Mutating a minibinder against HypA

The target was the bacterial hydrogenase maturation factor HypA.

Target sequence: MHEWALAEAVVEAVIKEAEKESLKEILKVKLMVGELQQVDLDVFTFSLEKLTESYNSILSMDKFIIEIEKSLLKCRVCENCWSYGQSLKELADEQTEAIHFVPEVAHVYMRCPQCGSPDFEIVKGRGLWIEYIEGEK

Starting binder sequence: RNGYVLIKFGPNGILKVVITVDSGKVYVRTKDAIFDNLLSEKIYDYETDEEVDRIIEEALEEFRKLQ

Predicted starting complex, target first:
């Protein structure tokens, strides 16, 4: 499962860093998740909870802080910048419905709101990463 | 005695701040986490536990917000 594998990687990385620094307790783990990242956060957080059960003495689910990174799209033609929410407002209902069921097709329908070009890049809004780990020695 | 570590994963690499309390002083050391070399050090005197807590939290918050 995609979310389970991501949670395993996160927990492994956090524990490895804690061992490297000889931490007695992990106090905070800040996770960033791009708003365009294909992740079910309920499944992901459930997976984190289950995977951390074996580390209860040093890491538990309540130590994770998850923040959503807003998207940023940039036109390659006119350099206009916009967000995914702005793109959705400009799509017809049929196109919005298609993206809802199959989000990967967003690039087929989305265009720069300024010049109409379909040639744009996703600058922010993809990924899942650890921003910082905080612990006590 | 006890210390605190914050490890930050950023575009310019992995940095850490190590905060230790020793004999009336709080040491705030920023290090490159890969090579463990010291990048900066700030030393604060304190008289009360409340002052120690404030110094630690301010240092951690500053480091959390670094790019």
């Amino acid at each position: 499962m995609h979310e389970w594998a991501l949670a395993e990687a996160v927990v492994e990385a956090v524990i490895k860093e804690a061992e490297k620094e000889s931490l007695k307790e992990i106090l905070k783990v800040k996770l960033m998740v791009g708003e365009l990242q294909q992740v079910d956060l309920d499944v992901f957080t459930f997976s984190l909870e289950k995977l951390t059960e074996s580390y209860n003495s040093i890491l538990s689910m309540d130590k994770f802080i998850i923040e959503i990174e807003k998207s940023l799209l940039k036109c390659r033609v006119c350099e206009n910048c916009w967000s995914y929410g702005q793109s959705l407002k400009e799509l017809a209902d049929e196109q919005t419905e298609a993206i809802h069921f199959v989000p990967e097709v967003a690039h087929v329908y989305m265009r720069c709101p300024q010049c109409g070009s379909p040639d744009f890049e996703i600058v922010k809004g993809r990924g899942l990463w650890i921003e910082y780990i905080e612990g006590e020695k | 005695r006890n210390g605190y570590v914050l490890i930050k994963f950023g575009p310019n690499g992995i940095l850490k701040v190590v905060i230790t309390v020793d004999s009336g002083k709080v040491y705030v050391r920023t290090k490159d986490a890969i090579f463990d070399n010291l990048l900066s050090e700030k030393i604060y005197d304190y008289e009360t536990d409340e002052e120690v807590d404030r110094i630690i939290e301010e240092a951690l918050e500053e480091f959390r917000k670094l790019q």

All structures and effects described here are a structural model's predictions, plausible but untested by experiment.

Step 1. The first mutation, p.Glu58Lys, reversed a charge on the binder's helix, at a position with no stable contact with the target. With it, the binder was predicted to bind less tightly than the starting design, which remained the incumbent. Lys58 found no partner either, while binder Leu60 lost touch with target Glu134. The contacts offered no direct explanation.

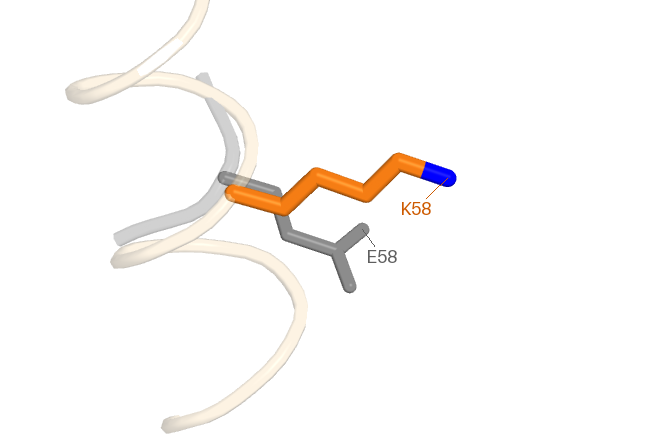
The site of p.Glu58Lys, with the old side chain gray and the new one orange; target residues, blue in other close-ups, are too distant to be drawn. Dashes in these pictures mark polar contacts in a single prediction; the text goes by what most predictions agree on, which may be fewer bonds.

Step 2. On the binder's first strand, p.Leu6Trp enlarged a residue that rested against target Tyr132 and Glu134. Predicted affinity diminished versus the incumbent. Tryptophan kept both partners, but contacts shifted around it, with binder Ile7, Lys8 and Leu60 all losing some packing. The bulky indole may have crowded its neighbors.

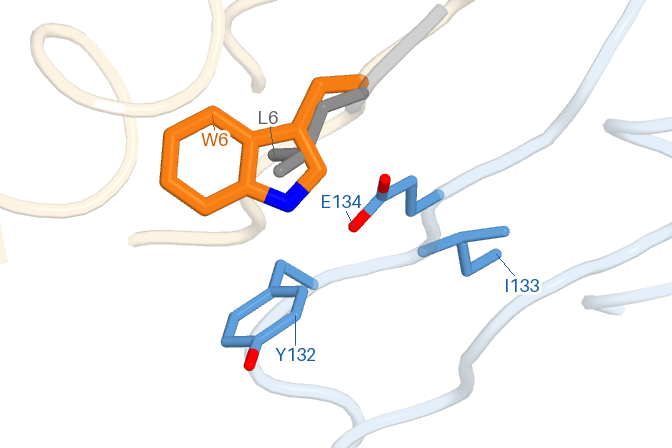
The p.Leu6Trp mutation beside target Tyr132, Ile133 and Glu134.

Step 3. Next, p.Ile7Ala trimmed a first-strand residue that touched target Glu21 and shared a backbone hydrogen bond with target Ile133. The mutation weakened modelled binding. Alanine preserved the backbone bond but no longer reached Glu21, suggesting that strand pairing benefited from a side chain long enough to meet the target's helix.

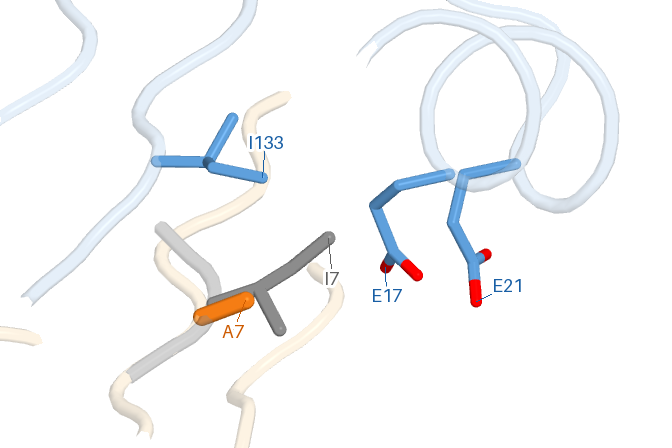
The p.Ile7Ala mutation with target Glu17, Glu21 and Ile133.

Step 4. On the second strand, p.Lys16Arg replaced a lysine that lay against target Glu21 and formed a salt bridge with it. This probably left the binder binding far less tightly, according to the model. The variant could not be placed reliably on the target, so its contacts gave no explanation. Conserving the positive charge was evidently not enough.

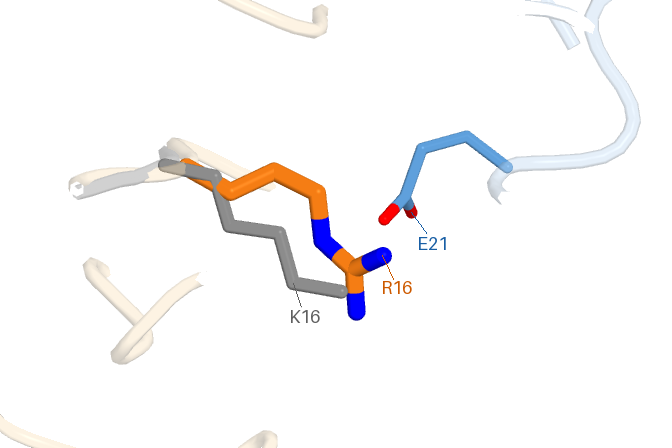
The p.Lys16Arg variant laid onto the earlier design's pose, with target Glu21.

Step 5. The pair p.Ala33Asp + p.Arg64Lys changed a loop alanine that grazed target Lys20 and a helix arginine that touched target Tyr132, bridged to Glu134 and sat near the like-charged Lys28. With both mutations, the modelled binder appeared to bind about as tightly, and neither was kept. Asp33 formed a salt bridge with target Lys20 but approached the target's acidic Glu17 and Glu21, while Lys64 retained only the bridge. Gains and losses may have cancelled.

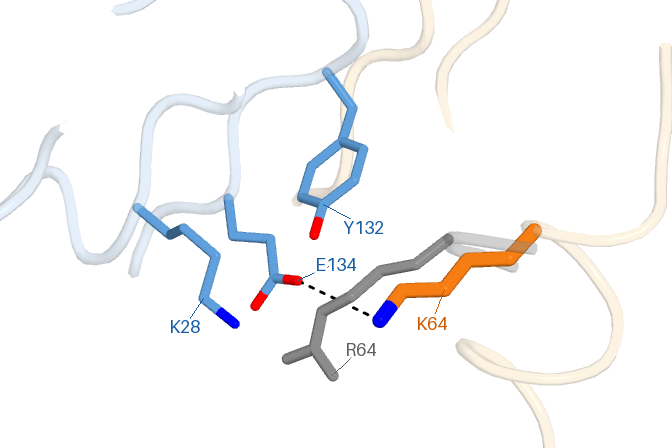
The p.Arg64Lys mutation with target Lys28, Tyr132 and Glu134.

Step 6. Back on the first strand, p.Leu6Tyr replaced the leucine lying against target Tyr132 and Glu134. Computed affinity was roughly retained, and the incumbent stayed. Tyrosine touched the same partners, and binder Tyr4 gained a hydrogen bond to target Glu134. The position seemed to tolerate a ring smaller than tryptophan's without profiting from it.

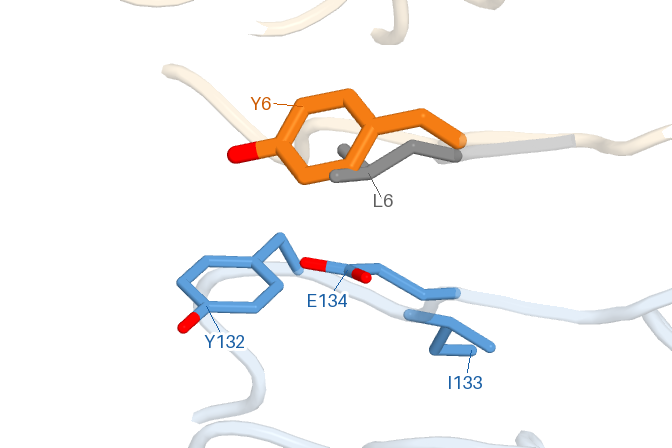
The p.Leu6Tyr mutation beside target Tyr132, Ile133 and Glu134.

Step 7. In the helix, p.Arg64Leu put a hydrophobic residue in place of the arginine near target Lys28, Tyr132 and Glu134. The mutation weakened predicted binding. Leucine still touched Tyr132, but both the salt bridge to Glu134 and the like-charge pairing with Lys28 disappeared, and binder Tyr4 and Leu60 lost packing. Which change mattered was unclear.

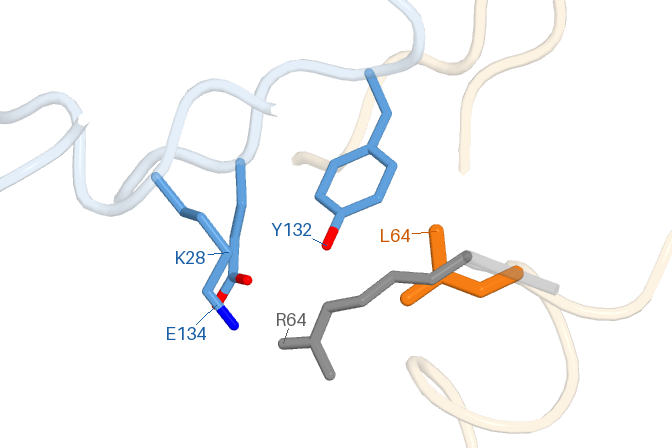
The p.Arg64Leu mutation with target Lys28, Tyr132 and Glu134.

Step 8. The mutation p.Phe9Tyr added a hydroxyl to a first-strand residue nestled among target Glu17, Ile130 and Ile133, its backbone bonded to target Glu131. The binder was now expected to bind more tightly, and it became the incumbent. Tyr9 kept the backbone bond and both isoleucine contacts, also touched target Glu131 and Tyr132, and hydrogen-bonded to Glu17. The hydroxyl plausibly suited a greasy patch with an acidic rim.

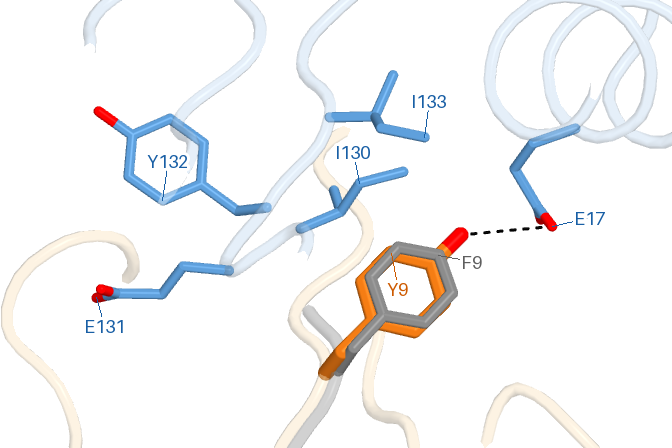
The p.Phe9Tyr mutation among target Glu17, Ile130, Glu131, Tyr132 and Ile133.

Step 9. The pair p.Asp22Glu + p.Lys65Glu altered a second-strand residue and a helix residue, neither in lasting contact with the target. With these mutations, the binder appeared to bind more tightly in the model, and both were carried forward. Neither glutamate made a steady contact in this structure, so the gain went unexplained and could not be assigned to either one.

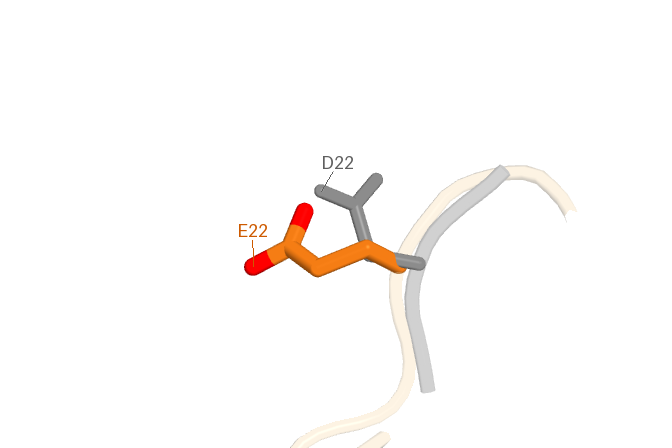
The site of p.Asp22Glu, with no target residue near enough to be drawn.

Step 10. Early in the first strand, p.Gly3Tyr added a large side chain where glycine shared a backbone hydrogen bond with target Lys137. Predicted affinity fell sharply versus the incumbent. Tyrosine leaned on Lys137, but the backbone bond vanished, the binder shifted, and its Val5 and Tyr9 lost contacts. Glycine's small size or flexibility probably allowed this end of the strand to pair.

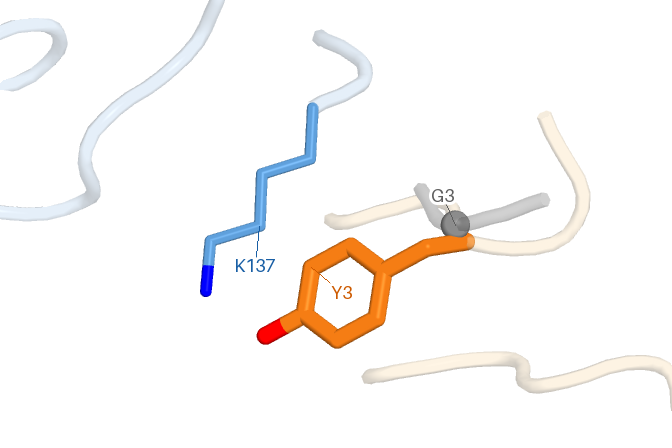
The p.Gly3Tyr mutation beside target Lys137.

Step 11. Next door, p.Tyr4Phe removed the hydroxyl from a ring that touched target Leu27 and Glu136. The mutation weakened computed binding. Phenylalanine kept both contacts, though binder Tyr9 slipped away from target Tyr132. The hydroxyl had bonded to target Glu134 in some earlier variants, so losing that option may have been the cost.

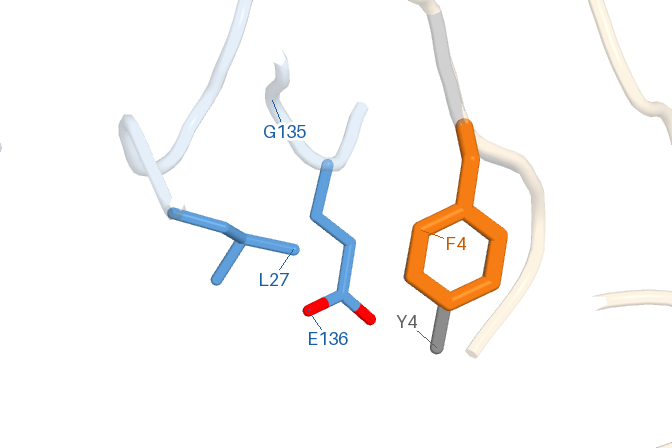
The p.Tyr4Phe mutation with target Leu27, Gly135 and Glu136.

Step 12. The mutation p.Arg64Glu reversed the charge of the helix arginine, which now pressed against target Lys28 and Tyr132 while bridging to Glu134. By prediction, this left the binder binding more tightly, making it the new incumbent. Glu64 had no persistent target contact, but binder Tyr4 traded its earlier partners for a hydrogen bond to Glu134, and binder Ile7 touched target Glu21. Since leucine had also removed the positive charge near Lys28, the benefit more likely came from the negative charge or this rearrangement.

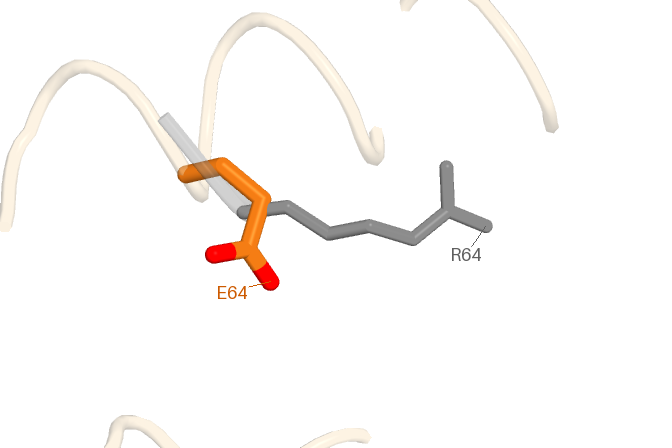
The site of p.Arg64Glu, with the old binder laid onto the new pose and no target residue close enough to be drawn.

Step 13. In a binder loop, p.Asp36Asn neutralized an aspartate that formed a salt bridge with target Lys20 but lay near target Glu17. With it, the binder was predicted to bind about as tightly, and the incumbent stood. Asparagine still touched Lys20. Giving up an attraction and a repulsion together may have been an even trade.

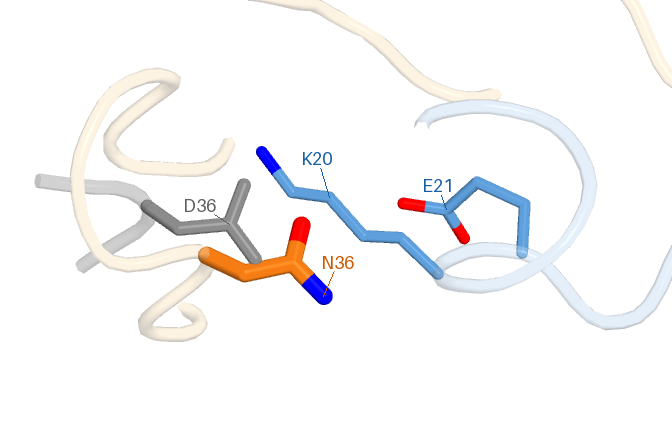
The p.Asp36Asn mutation with target Lys20 and Glu21.

Step 14. The pair p.Gly24Asp + p.Asp36Asn combined that change beside target Lys20 with one at a loop glycine lacking any regular target contact. Modelled affinity was essentially retained, and neither mutation was adopted. Asn36 behaved as before and Asp24 found no partner, which probably explained why the addition mattered so little.

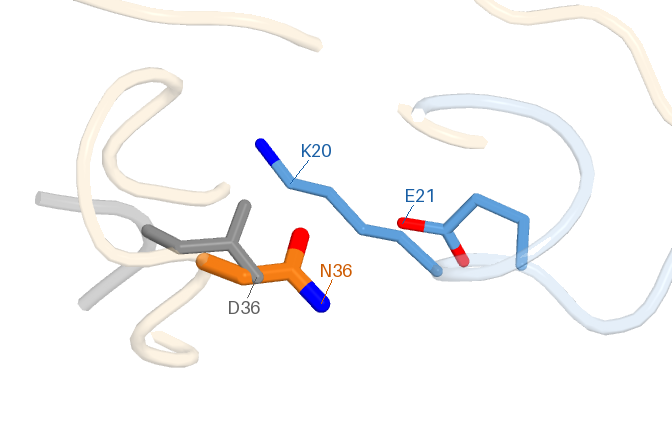
The p.Asp36Asn mutation in the double variant, with target Lys20 and Glu21.

Step 15. On the first strand, p.Val5Thr introduced a hydroxyl where valine touched target Leu23 and Lys137 and shared a backbone bond with target Gly135. The mutation had no clear effect on predicted binding and was dropped. Threonine lost the Lys137 contact but kept the rest, likely because its branched shape resembles valine's.

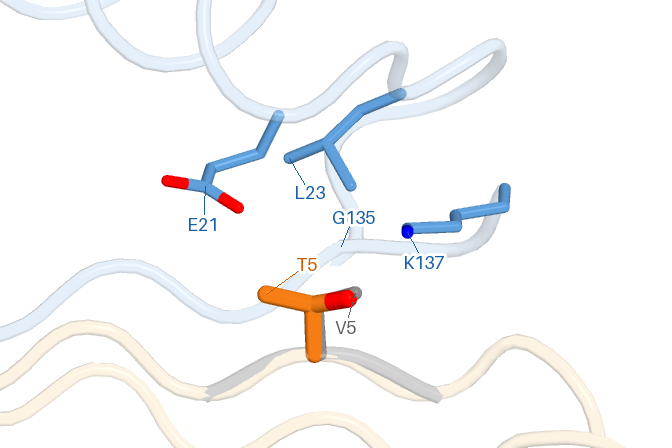
The p.Val5Thr mutation with target Glu21, Leu23, Gly135 and Lys137.

Step 16. At the same position, p.Val5Ile lengthened the side chain that met target Leu23 and Lys137. In the model, this left the binder binding about as tightly, so valine stayed. Isoleucine also kept Leu23 and the backbone bond without touching Lys137, and binder Val18 lost contact with target Glu21. The extra carbon apparently had nothing useful to fill.

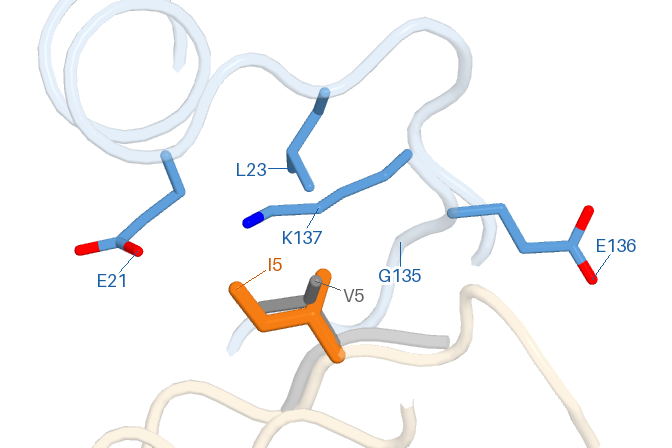
The p.Val5Ile mutation with target Glu21, Leu23, Gly135, Glu136 and Lys137.

Step 17. The mutation p.Asp36Gln put a longer, neutral residue in place of the loop aspartate paired with target Lys20. With it, the binder was expected to bind about as tightly, and the incumbent was unchanged. Glutamine only brushed Lys20, further suggesting that this salt bridge, so close to target Glu17, brought little net benefit.

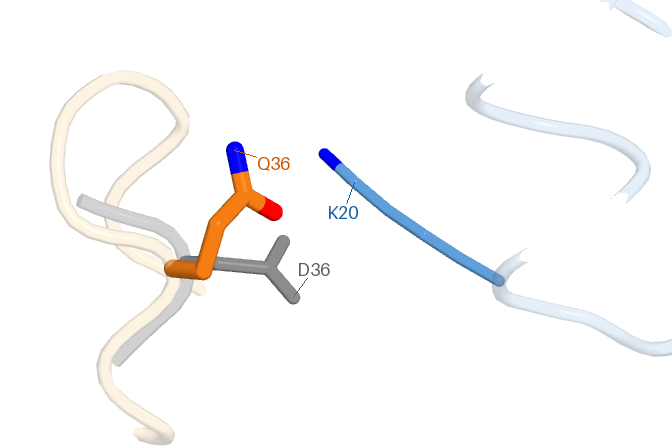
The p.Asp36Gln mutation beside target Lys20.

Step 18. The pair p.Tyr9Phe + p.Ile34Arg removed the hydroxyl bonded to target Glu17 and charged a loop position with no settled target contact. Predicted affinity stayed near the incumbent's, and the pair was not kept. Phe9 lay against target Glu17, Ile130 and Ile133 with its backbone bond intact, while Arg34 engaged nothing consistently. Either the hydroxyl mattered less in this background or the arginine offset its loss.

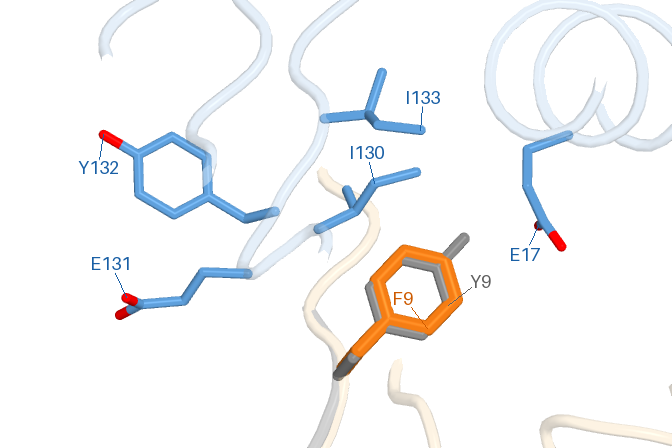
The p.Tyr9Phe mutation among target Glu17, Ile130, Glu131, Tyr132 and Ile133.

Step 19. On the second strand, p.Thr20Arg replaced a threonine that touched target Lys137. The mutation made no clear difference to computed binding and was set aside. Arginine formed a salt bridge with target Glu21 and a hydrogen bond to its backbone, but also held a positive charge against Lys137, which may have cancelled those gains.

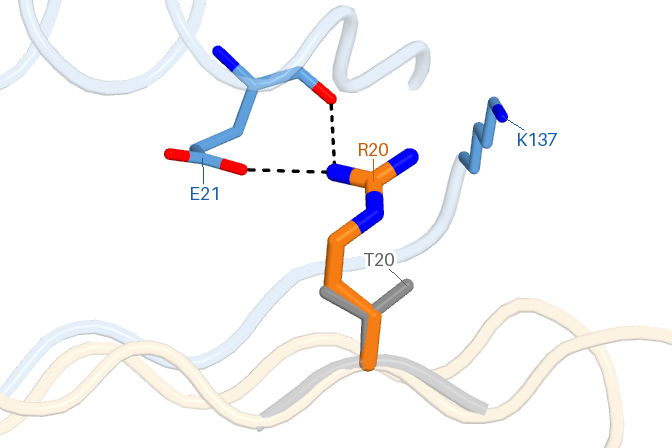
The p.Thr20Arg mutation with target Glu21 and Lys137.

The best design was the incumbent from step 12, carrying p.Phe9Tyr + p.Asp22Glu + p.Arg64Glu + p.Lys65Glu. It was predicted to bind far better than the start, with a confidently modelled interface in which binder Glu22 now reached target Lys137.

Final binder sequence: RNGYVLIKYGPNGILKVVITVESGKVYVRTKDAIFDNLLSEKIYDYETDEEVDRIIEEALEEFEELQ

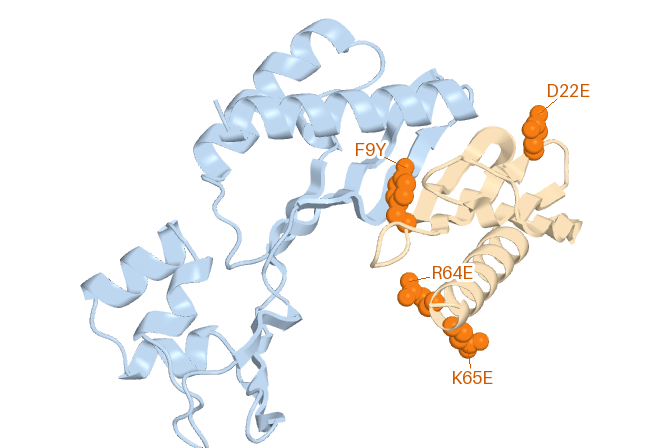
The whole final complex, with the target pale blue, the binder pale orange and the side chains that differ from the start as orange spheres.

Overall, the predictions favored a binder whose first strand paired with the target's, through backbone bonds from binder positions 3, 5, 7 and 9 to target Lys137, Gly135, Ile133 and Glu131. Along that binder strand, they favored glycine at 3, tyrosine at 4 for target Glu134, a branched residue such as valine, threonine or isoleucine at 5, leucine or tyrosine at 6, and isoleucine's bulk at 7. Position 9 suited an aromatic ring, with tyrosine's bond to target Glu17 helping when tested alone. Binder Lys8, Lys16 and Lys31 met the target's acidic Glu131, Glu17 and Glu21, though only Lys16 was tested.

Elsewhere on the binder, the predictions favored glutamate at 64 and, as a pair, at 22 and 65, and were largely indifferent to the loop changes tried. They argued most strongly against tyrosine at 3 and arginine at 16, and also against phenylalanine at 4, tryptophan at 6, alanine at 7, lysine at 58 and leucine at 64. New salt bridges that also brought like charges together offered no predicted advantage.